A helical minibinder for a DUF1971 domain-containing protein

The starting design is an 80-residue minibinder that rests its first and third helices against a DUF1971 domain-containing protein from Alphaproteobacteria.

Target sequence: MSDPDIQVSRAQPYRSTPIFDENSLPVALRERHDTKPGVWGLIRVLEGRLKLTILDPLYEAILEPDRPGVVIPQQPHFVTPIGAMKMQVDFYKEPPSTEP

Starting design: GGEEEEEERRWEEFVRLYEELFRRAKRAAKRSPDELRRLLREIKELKRSLRNSEDAKEFRMFLLGLIQYIERVLEELERR

Predicted starting complex, target first:
């Protein structure tokens, strides 16, 4: 029988943004930026869809509630809402777990 | 240790305040442009009051985004 607490023994975020929607997402996050040295970002979509653009190497990913994005320390990137959405970024000082 | 934990508590307070301000902005957008203008002034003053606080730098960025949202809504409402 699965135990809902089994997923616990992993990295915990030290900081999280507010929940943003397509209206409140700051312009700075829609433009090229990166995290501080030693800081990973876990980009979670709570509702809707969000495009993550990674600039080096260049690729795009569509994020959804069941498909978060990860940015590694100092990785240049930005995000673009695709219609109505809600999202939040969790910051970690070690690699986050992406397992359900 | 204790300084880092205090910084994270202050960060969480900023996040809660931001979320409250955003909820108020959405509510005001449905009720009255005058309420929205008053809220806009309040948020601008809050941002200004934090201009010299290093631990509020990200929060000031969040407030700027909220200011921009409110200004967009007011433009739409006044255009009709």
């Amino acid at each position: 029988m699965s135990d809902p607490d089994i997923q616990v023994s992993r990295a915990q975020p030290y900081r999280s943004t507010p929940i943003f929607d397509e209206n409140s997402l700051p312009v700075a996050l829609r433009e090229r930026h990166d995290t501080k040295p030693g800081v990973w970002g876990l980009i979670r979509v709570l509702e809707g869809r969000l495009k993550l653009t990674i600039l080096d190497p260049l690729y795009e990913a569509i994020l959804e509630p069941d498909r978060p994005g990860v940015v590694i320390p100092q990785q240049p990137h930005f995000v673009t809402p695709i219609g109505a959405m809600k999202m939040q970024v969790d910051f970690y000082k070690e690699p986050p777990s992406t397992e359900p | 240790g204790g300084e880092e934990e205090e910084e994270e508590r202050r960060w969480e307070e900023f996040v809660r305040l931001y979320e409250e301000l955003f909820r108020r902005a959405k509510r005001a957008a449905k009720r009255s442009p005058d309420e929205l203008r008053r809220l806009l002034r309040e948020i601008k003053e809050l941002k200004r009051s934090l201009r010299n606080s290093e631990d509020a730098k990200e929060f000031r960025m969040f407030l700027l985004g909220l200011i921009q949202y409110i200004e967009r809504v007011l433009e739409e409402l006044e255009r009709r």

Most of the site is one stretch of the target, running from a strand through a loop into a short helix. On binder helix 1, E8 forms a salt bridge with target R15, while W11 lies against target R15 and S16 and hydrogen-bonds to the S16 backbone. Further along, V15 meets target P18, Y18 covers target P18 and F20, and F22 reaches target D21 and S24. On binder helix 3, M61 touches target A28, and F62 sits against target T17, P18 and F20. Binder Y69 leans on target N23, whose backbone takes a hydrogen bond from binder R72.

All structures and binding effects here, however plausible, are computed rather than measured. Each candidate is compared with the parent sequence, the best design up to that point.

Candidate 1. Once Q68L is introduced, the predicted interaction with the target weakens. Q68, on helix 3, only grazes target V27. Leucine might seem a natural partner for valine, but the variant cannot be placed reliably, so its contacts offer no explanation.

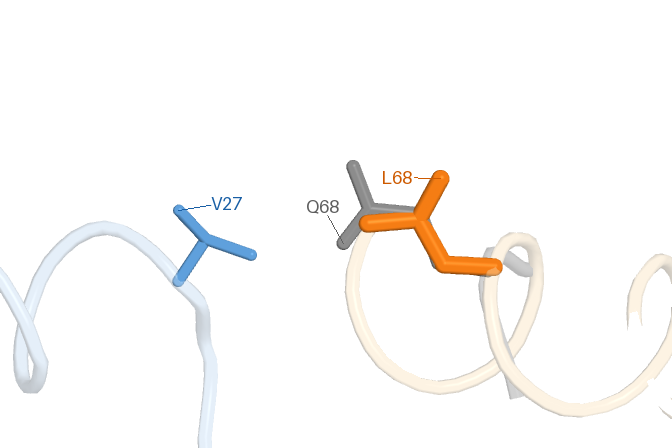
Q68L near target V27, overlaid on the parent pose, with the old side chain gray, the new one orange and target residues blue. Only one of the repeated predictions is pictured each time, with dashes for its possible hydrogen bonds; the text goes by what most predictions agree on, which may be fewer bonds.

Candidate 2. When F62W is introduced into the parent sequence, predicted binding improves greatly. This helix 3 position keeps target P18 and F20 and gives up T17, while binder W11 gains contact with target F91. The broad indole probably suits the nonpolar surface of proline and phenylalanine. F62W is carried forward.

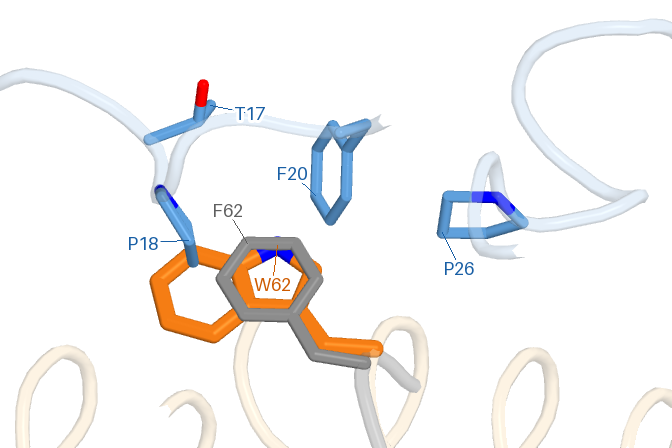
F62W beside target T17, P18, F20 and P26.

Candidate 3. Incorporating R72V is expected to reduce affinity sharply. Valine's short, nonpolar side chain cannot replace arginine's hydrogen bond to the target N23 backbone, and it finds no lasting partner. Binder W11 also loses target F91, and binder M61 loses target L29, suggesting that R72 helps seat the wider interface.

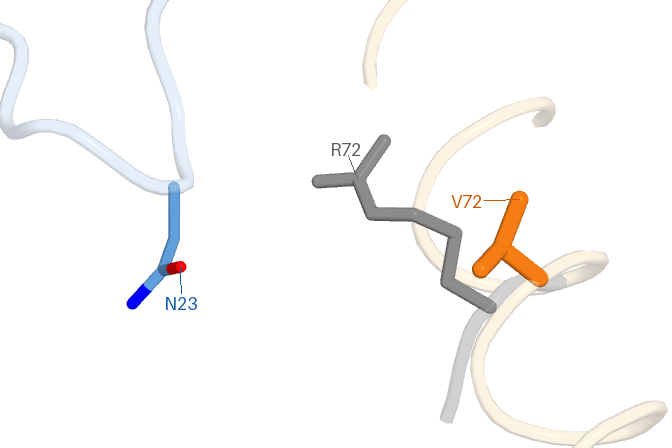
R72V beside target N23.

Candidate 4. Introducing W11F and F22M into helix 1 greatly lowers predicted affinity. F11 retains only target R15, losing F91 and S16, and it has no ring NH to bond with the S16 backbone. M22 still touches target S24. Elsewhere, binder K26 gains a salt bridge to target D21, and binder M61 loses target L29. The missing tryptophan is a plausible cause, but neither substitution is tested alone.

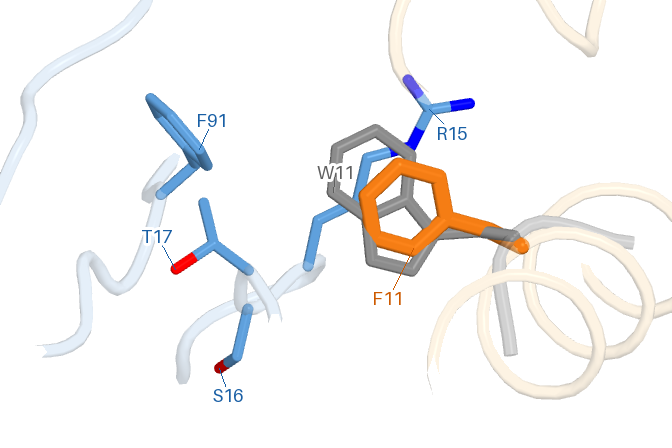
W11F beside target R15, S16, T17 and F91.

Candidate 5. In the Y18Q variant, modelled binding is far weaker than in the parent sequence. The tyrosine on helix 1 covers target P18 and F20, and a flexible, polar glutamine probably cannot replace that flat surface. No dependable arrangement emerges for this complex.

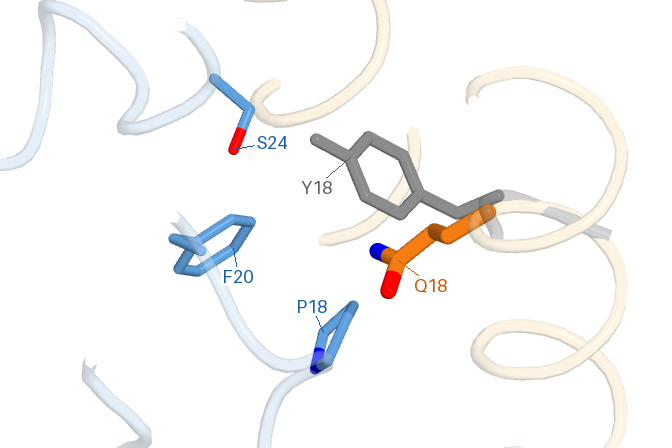
Y18Q overlaid on the parent pose, with target P18, F20 and S24.

Candidate 6. Once W62I is introduced, the predicted interaction persists almost unaltered. Isoleucine still lies against target P18 and F20, so an aromatic ring appears unnecessary here. Binder W11 loses target F91, while binder D55 gains a salt bridge to target R15, which may compensate. The parent sequence keeps W62.

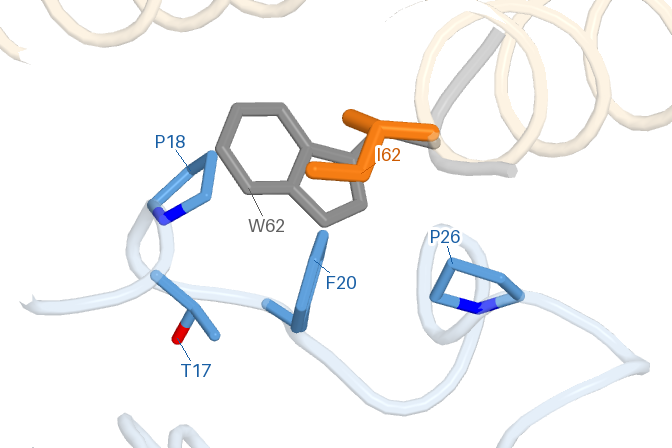
W62I beside target T17, P18, F20 and P26.

Candidate 7. When V15W is introduced, predicted binding declines steeply. V15 sits directly against target P18, between binder W11 and Y18 on helix 1. Tryptophan is probably too bulky for that space, though the variant's placement is too uncertain to show this.

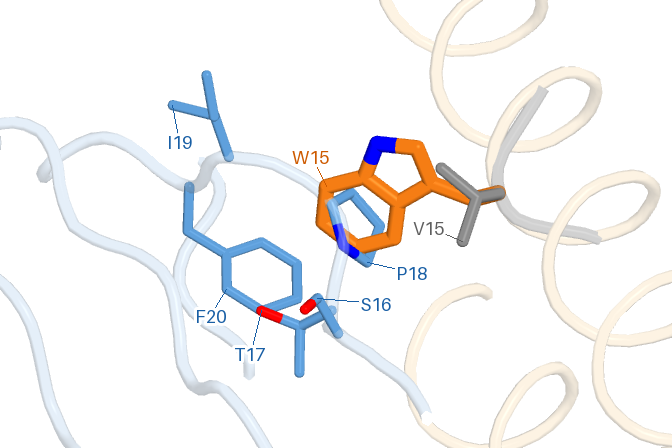
V15W overlaid on the parent pose, with target S16 through F20.

Candidate 8. Incorporating V15A is expected to reduce affinity greatly. Alanine still touches target P18, and new contacts appear: binder Y18 hydrogen-bonds to the target S24 backbone, and binder E19 meets target P18 and bonds to the target I19 backbone. These gains do not explain the loss. Since both a larger and a smaller residue fare badly, valine may simply fill the space well.

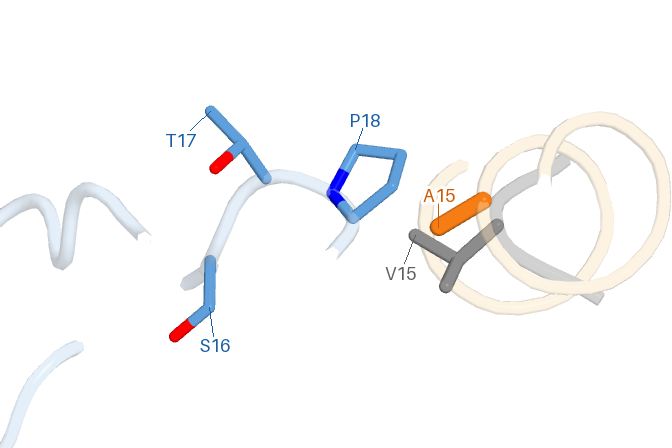
V15A beside target S16, T17 and P18.

Candidate 9. Introducing E7K and R72Q into the binder lowers its predicted affinity. Position 7, on helix 1, skims target R15 before and after, but now carries the same charge. Q72 loses the hydrogen bond to target N23, although binder Y18 gains one to the target S24 backbone. Either substitution could be responsible.

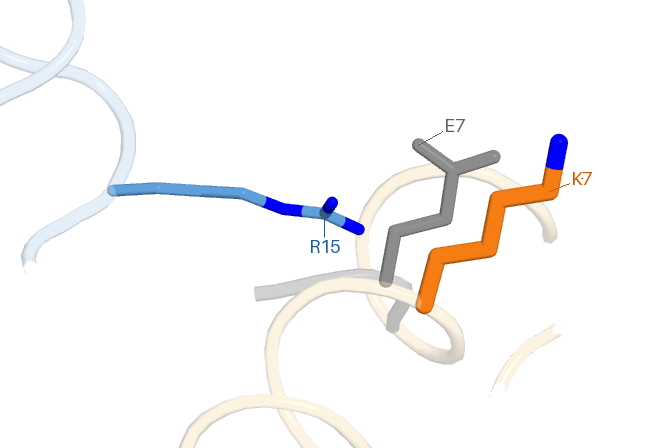
E7K beside target R15.

Candidate 10. In the E19F variant, computed binding is much weaker than in the parent sequence. E19, on helix 1, has only glancing contact with target P18 and I19. Those neighbours are nonpolar, but there may be no room for a rigid ring. Without a trustworthy pose, the cause stays uncertain.

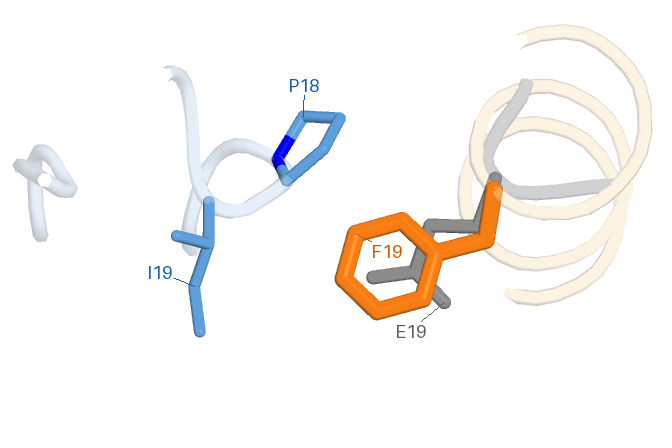
E19F overlaid on the parent pose, with target P18 and I19.

Candidate 11. Once Q68N and R72M are introduced, the modelled interaction weakens. N68 brushes target V27 much as glutamine does. M72 stays near target N23 but cannot donate a hydrogen bond to its backbone, and a new salt bridge from binder K26 to target D21 does not rescue the design. The result fits candidate 3, although Q68N may contribute.

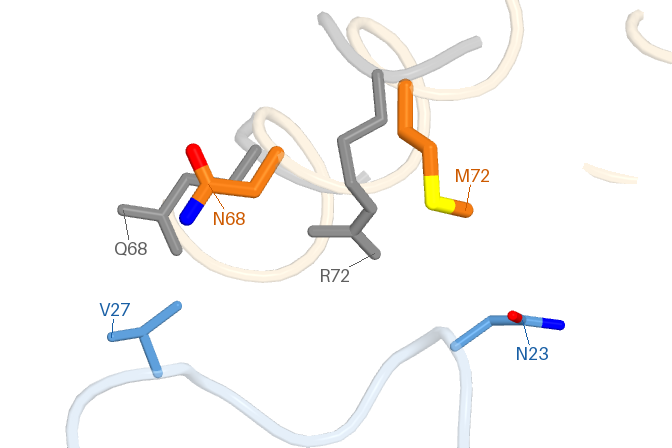
R72M and Q68N beside target N23 and V27.

Candidate 12. When E7Y is introduced into the parent sequence, predicted binding declines sharply. Tyrosine, like glutamate, hardly reaches target R15, and binder K26 again pairs with target D21, so the contacts leave the drop unexplained. One possibility is that E7 attracts the target's arginine from a distance.

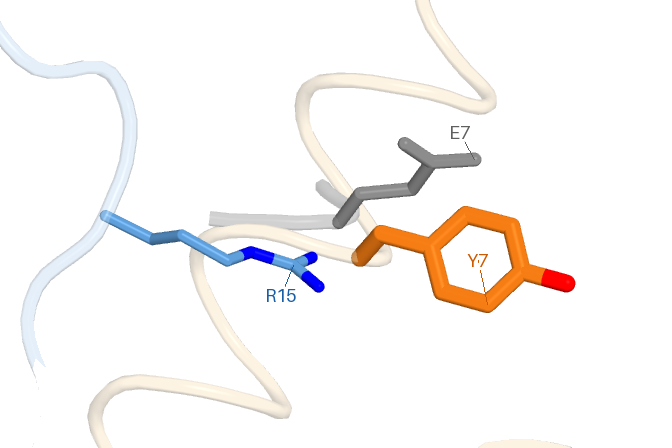
E7Y beside target R15.

Candidate 13. Incorporating Q68Y is expected to cost a great deal of affinity. Tyrosine turns a marginal contact with target V27 into a full one, so more contact need not mean a better design. As leucine also fares worse, this position may prefer a flexible, polar side chain.

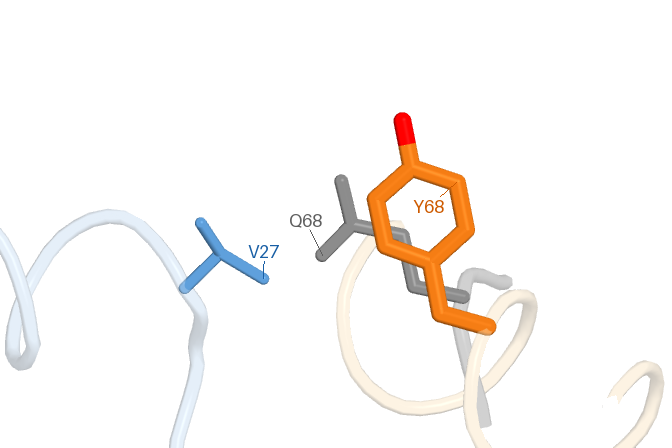
Q68Y beside target V27.

Candidate 14. Introducing G65A into helix 3 keeps predicted affinity about the same. The added methyl group settles against target P26, which glycine scarcely reaches, while binder M61 loses target L29. The two effects may cancel, and G65 stays.

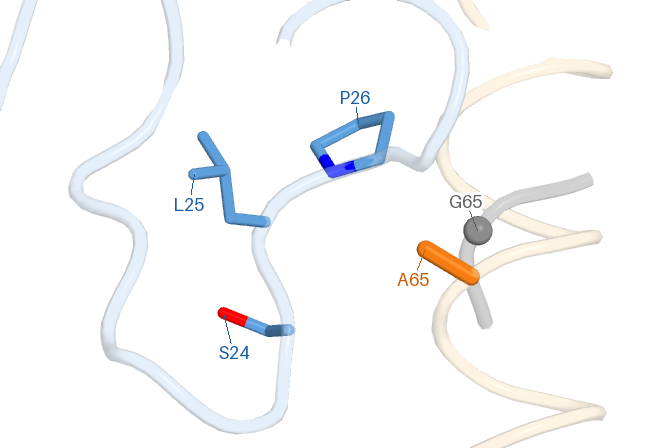
G65A beside target S24, L25 and P26.

Candidate 15. In the variant with E7V and R72W, predicted binding is far weaker than in the parent sequence. The pair removes both the negative charge near target R15 and the arginine that bonds to target N23. The complex has no reliable pose, and the two effects cannot be separated.

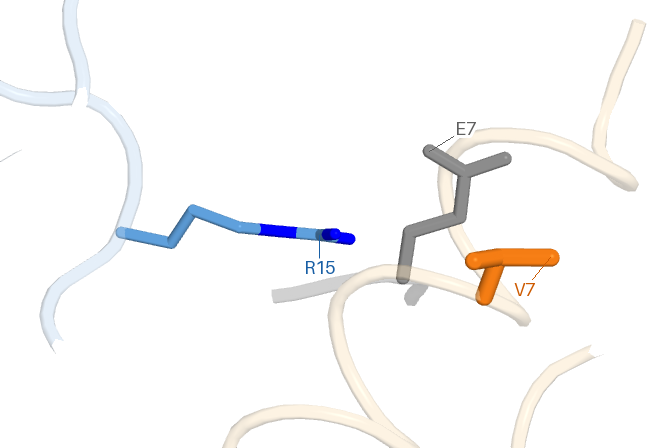
E7V overlaid on the parent pose, with target R15.

Candidate 16. Once W62Y is introduced, the computed interaction weakens greatly. Tyrosine touches target T17, P18 and F20, as the original phenylalanine does. Binder W11 loses target F91 and binder M61 loses target P26, though binder Y18 gains a hydrogen bond to the target S24 backbone. With tryptophan and isoleucine both outperforming the single rings, shape seems to matter more than size.

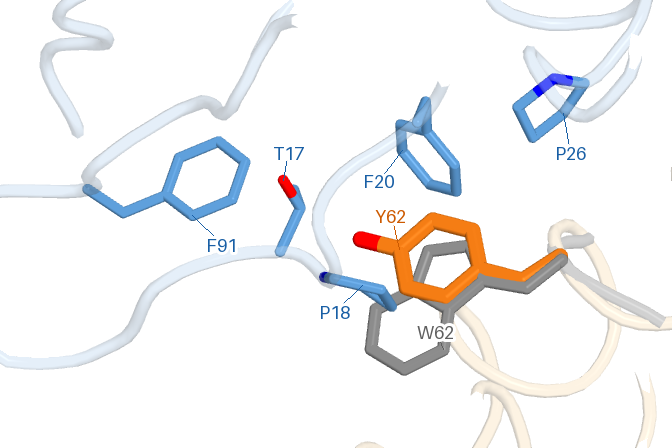
W62Y beside target T17, P18, F20, P26 and F91.

Candidate 17. When L50A and Y69F are introduced, predicted binding improves. Position 50 lies in a binder loop, with no persistent target contact before or after, and F69 rests on target N23 as tyrosine does. Binder E19 closes onto target P18, while binder W11 loses target F91. A subtle reseating is possible, but neither substitution can be credited alone. Both are carried forward.

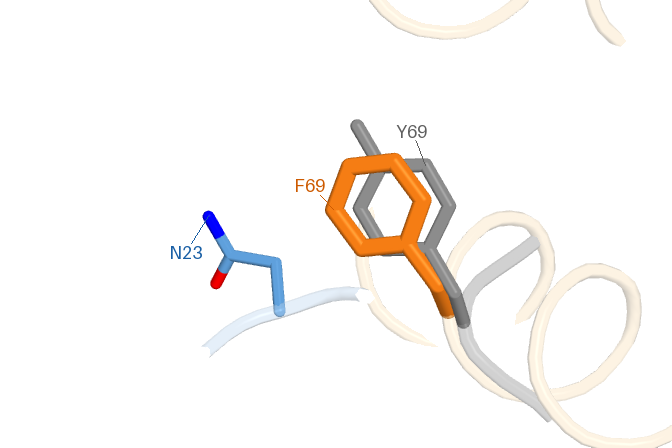
Y69F beside target N23.

Candidate 18. Incorporating K26M is expected to reduce affinity. K26, on helix 1, lies just within reach of target D21, whereas methionine makes no regular contact. Binder F22 also loses target D21, and binder E19 loses target P18. The positive charge may help hold this part of the helix near the aspartate.

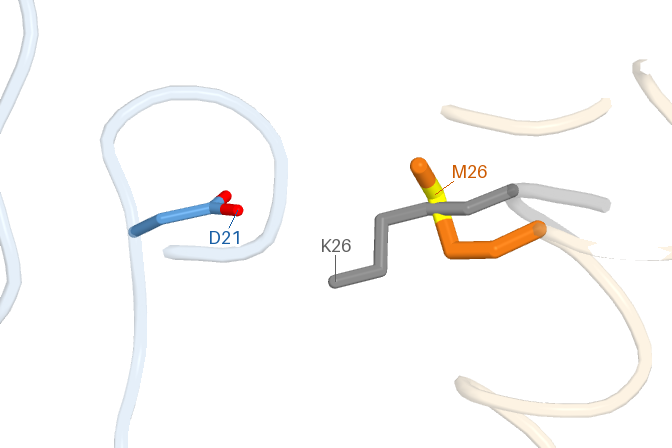
K26M beside target D21.

Candidate 19. Introducing F22H into the binder greatly raises its predicted affinity. Phenylalanine merely rests against the polar target residues D21 and S24. Histidine keeps the S24 contact and hydrogen-bonds to D21, while binder Y18 gains a hydrogen bond to target S24. A ring with polar nitrogens probably suits this part of the loop better. F22H is carried forward.

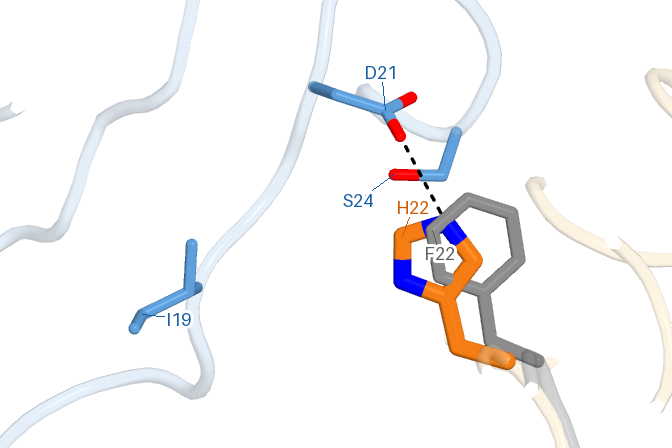
F22H beside target I19, D21 and S24.

The best design overall is candidate 19, which carries F22H, L50A, F62W and Y69F. It is predicted to bind far better than the starting design, and its interface is modelled with confidence.

Final design: GGEEEEEERRWEEFVRLYEELHRRAKRAAKRSPDELRRLLREIKELKRSARNSEDAKEFRMWLLGLIQFIERVLEELERR

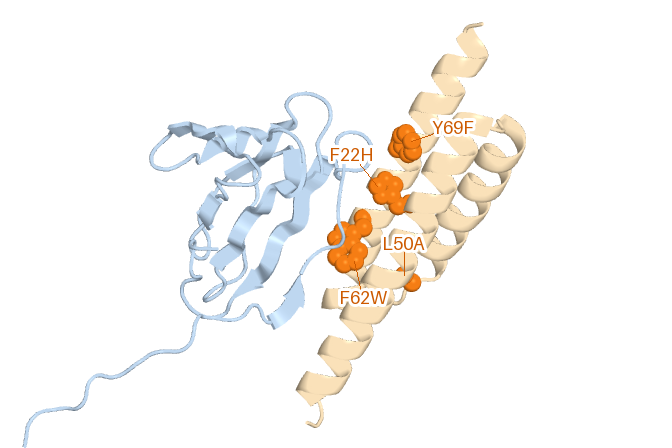
The final complex, with the target pale blue, the binder pale orange and the side chains that differ from the start as orange spheres.

For this target, the predictions favor a closely fitted nonpolar cover over target P18 and F20. The binder supplies it with valine at 15, tyrosine at 18 and tryptophan at 62, where isoleucine does about as well. Binder M61 extends that cover over target P26, A28 and L29, and binder F69 rests on target N23.

Around this centre, they favor side chains that make hydrogen bonds: tryptophan at 11 for the target S16 backbone, histidine at 22 for target D21, tyrosine at 18 for target S24, and arginine at 72 for the target N23 backbone. Complementary charge also seems useful, with binder E7 and D55 near target R15 and binder K26 near target D21. The match is imperfect, since binder K26 and R72 end up close to the like charges of target K86 and R30, respectively.

The predictions argue against tryptophan or alanine at 15, glutamine at 18, phenylalanine or tyrosine at 62, and replacing the arginine at 72. They also disfavor hydrophobic or aromatic replacements at the lightly touching positions 7, 19, 26 and 68, where the original polar residues fare better.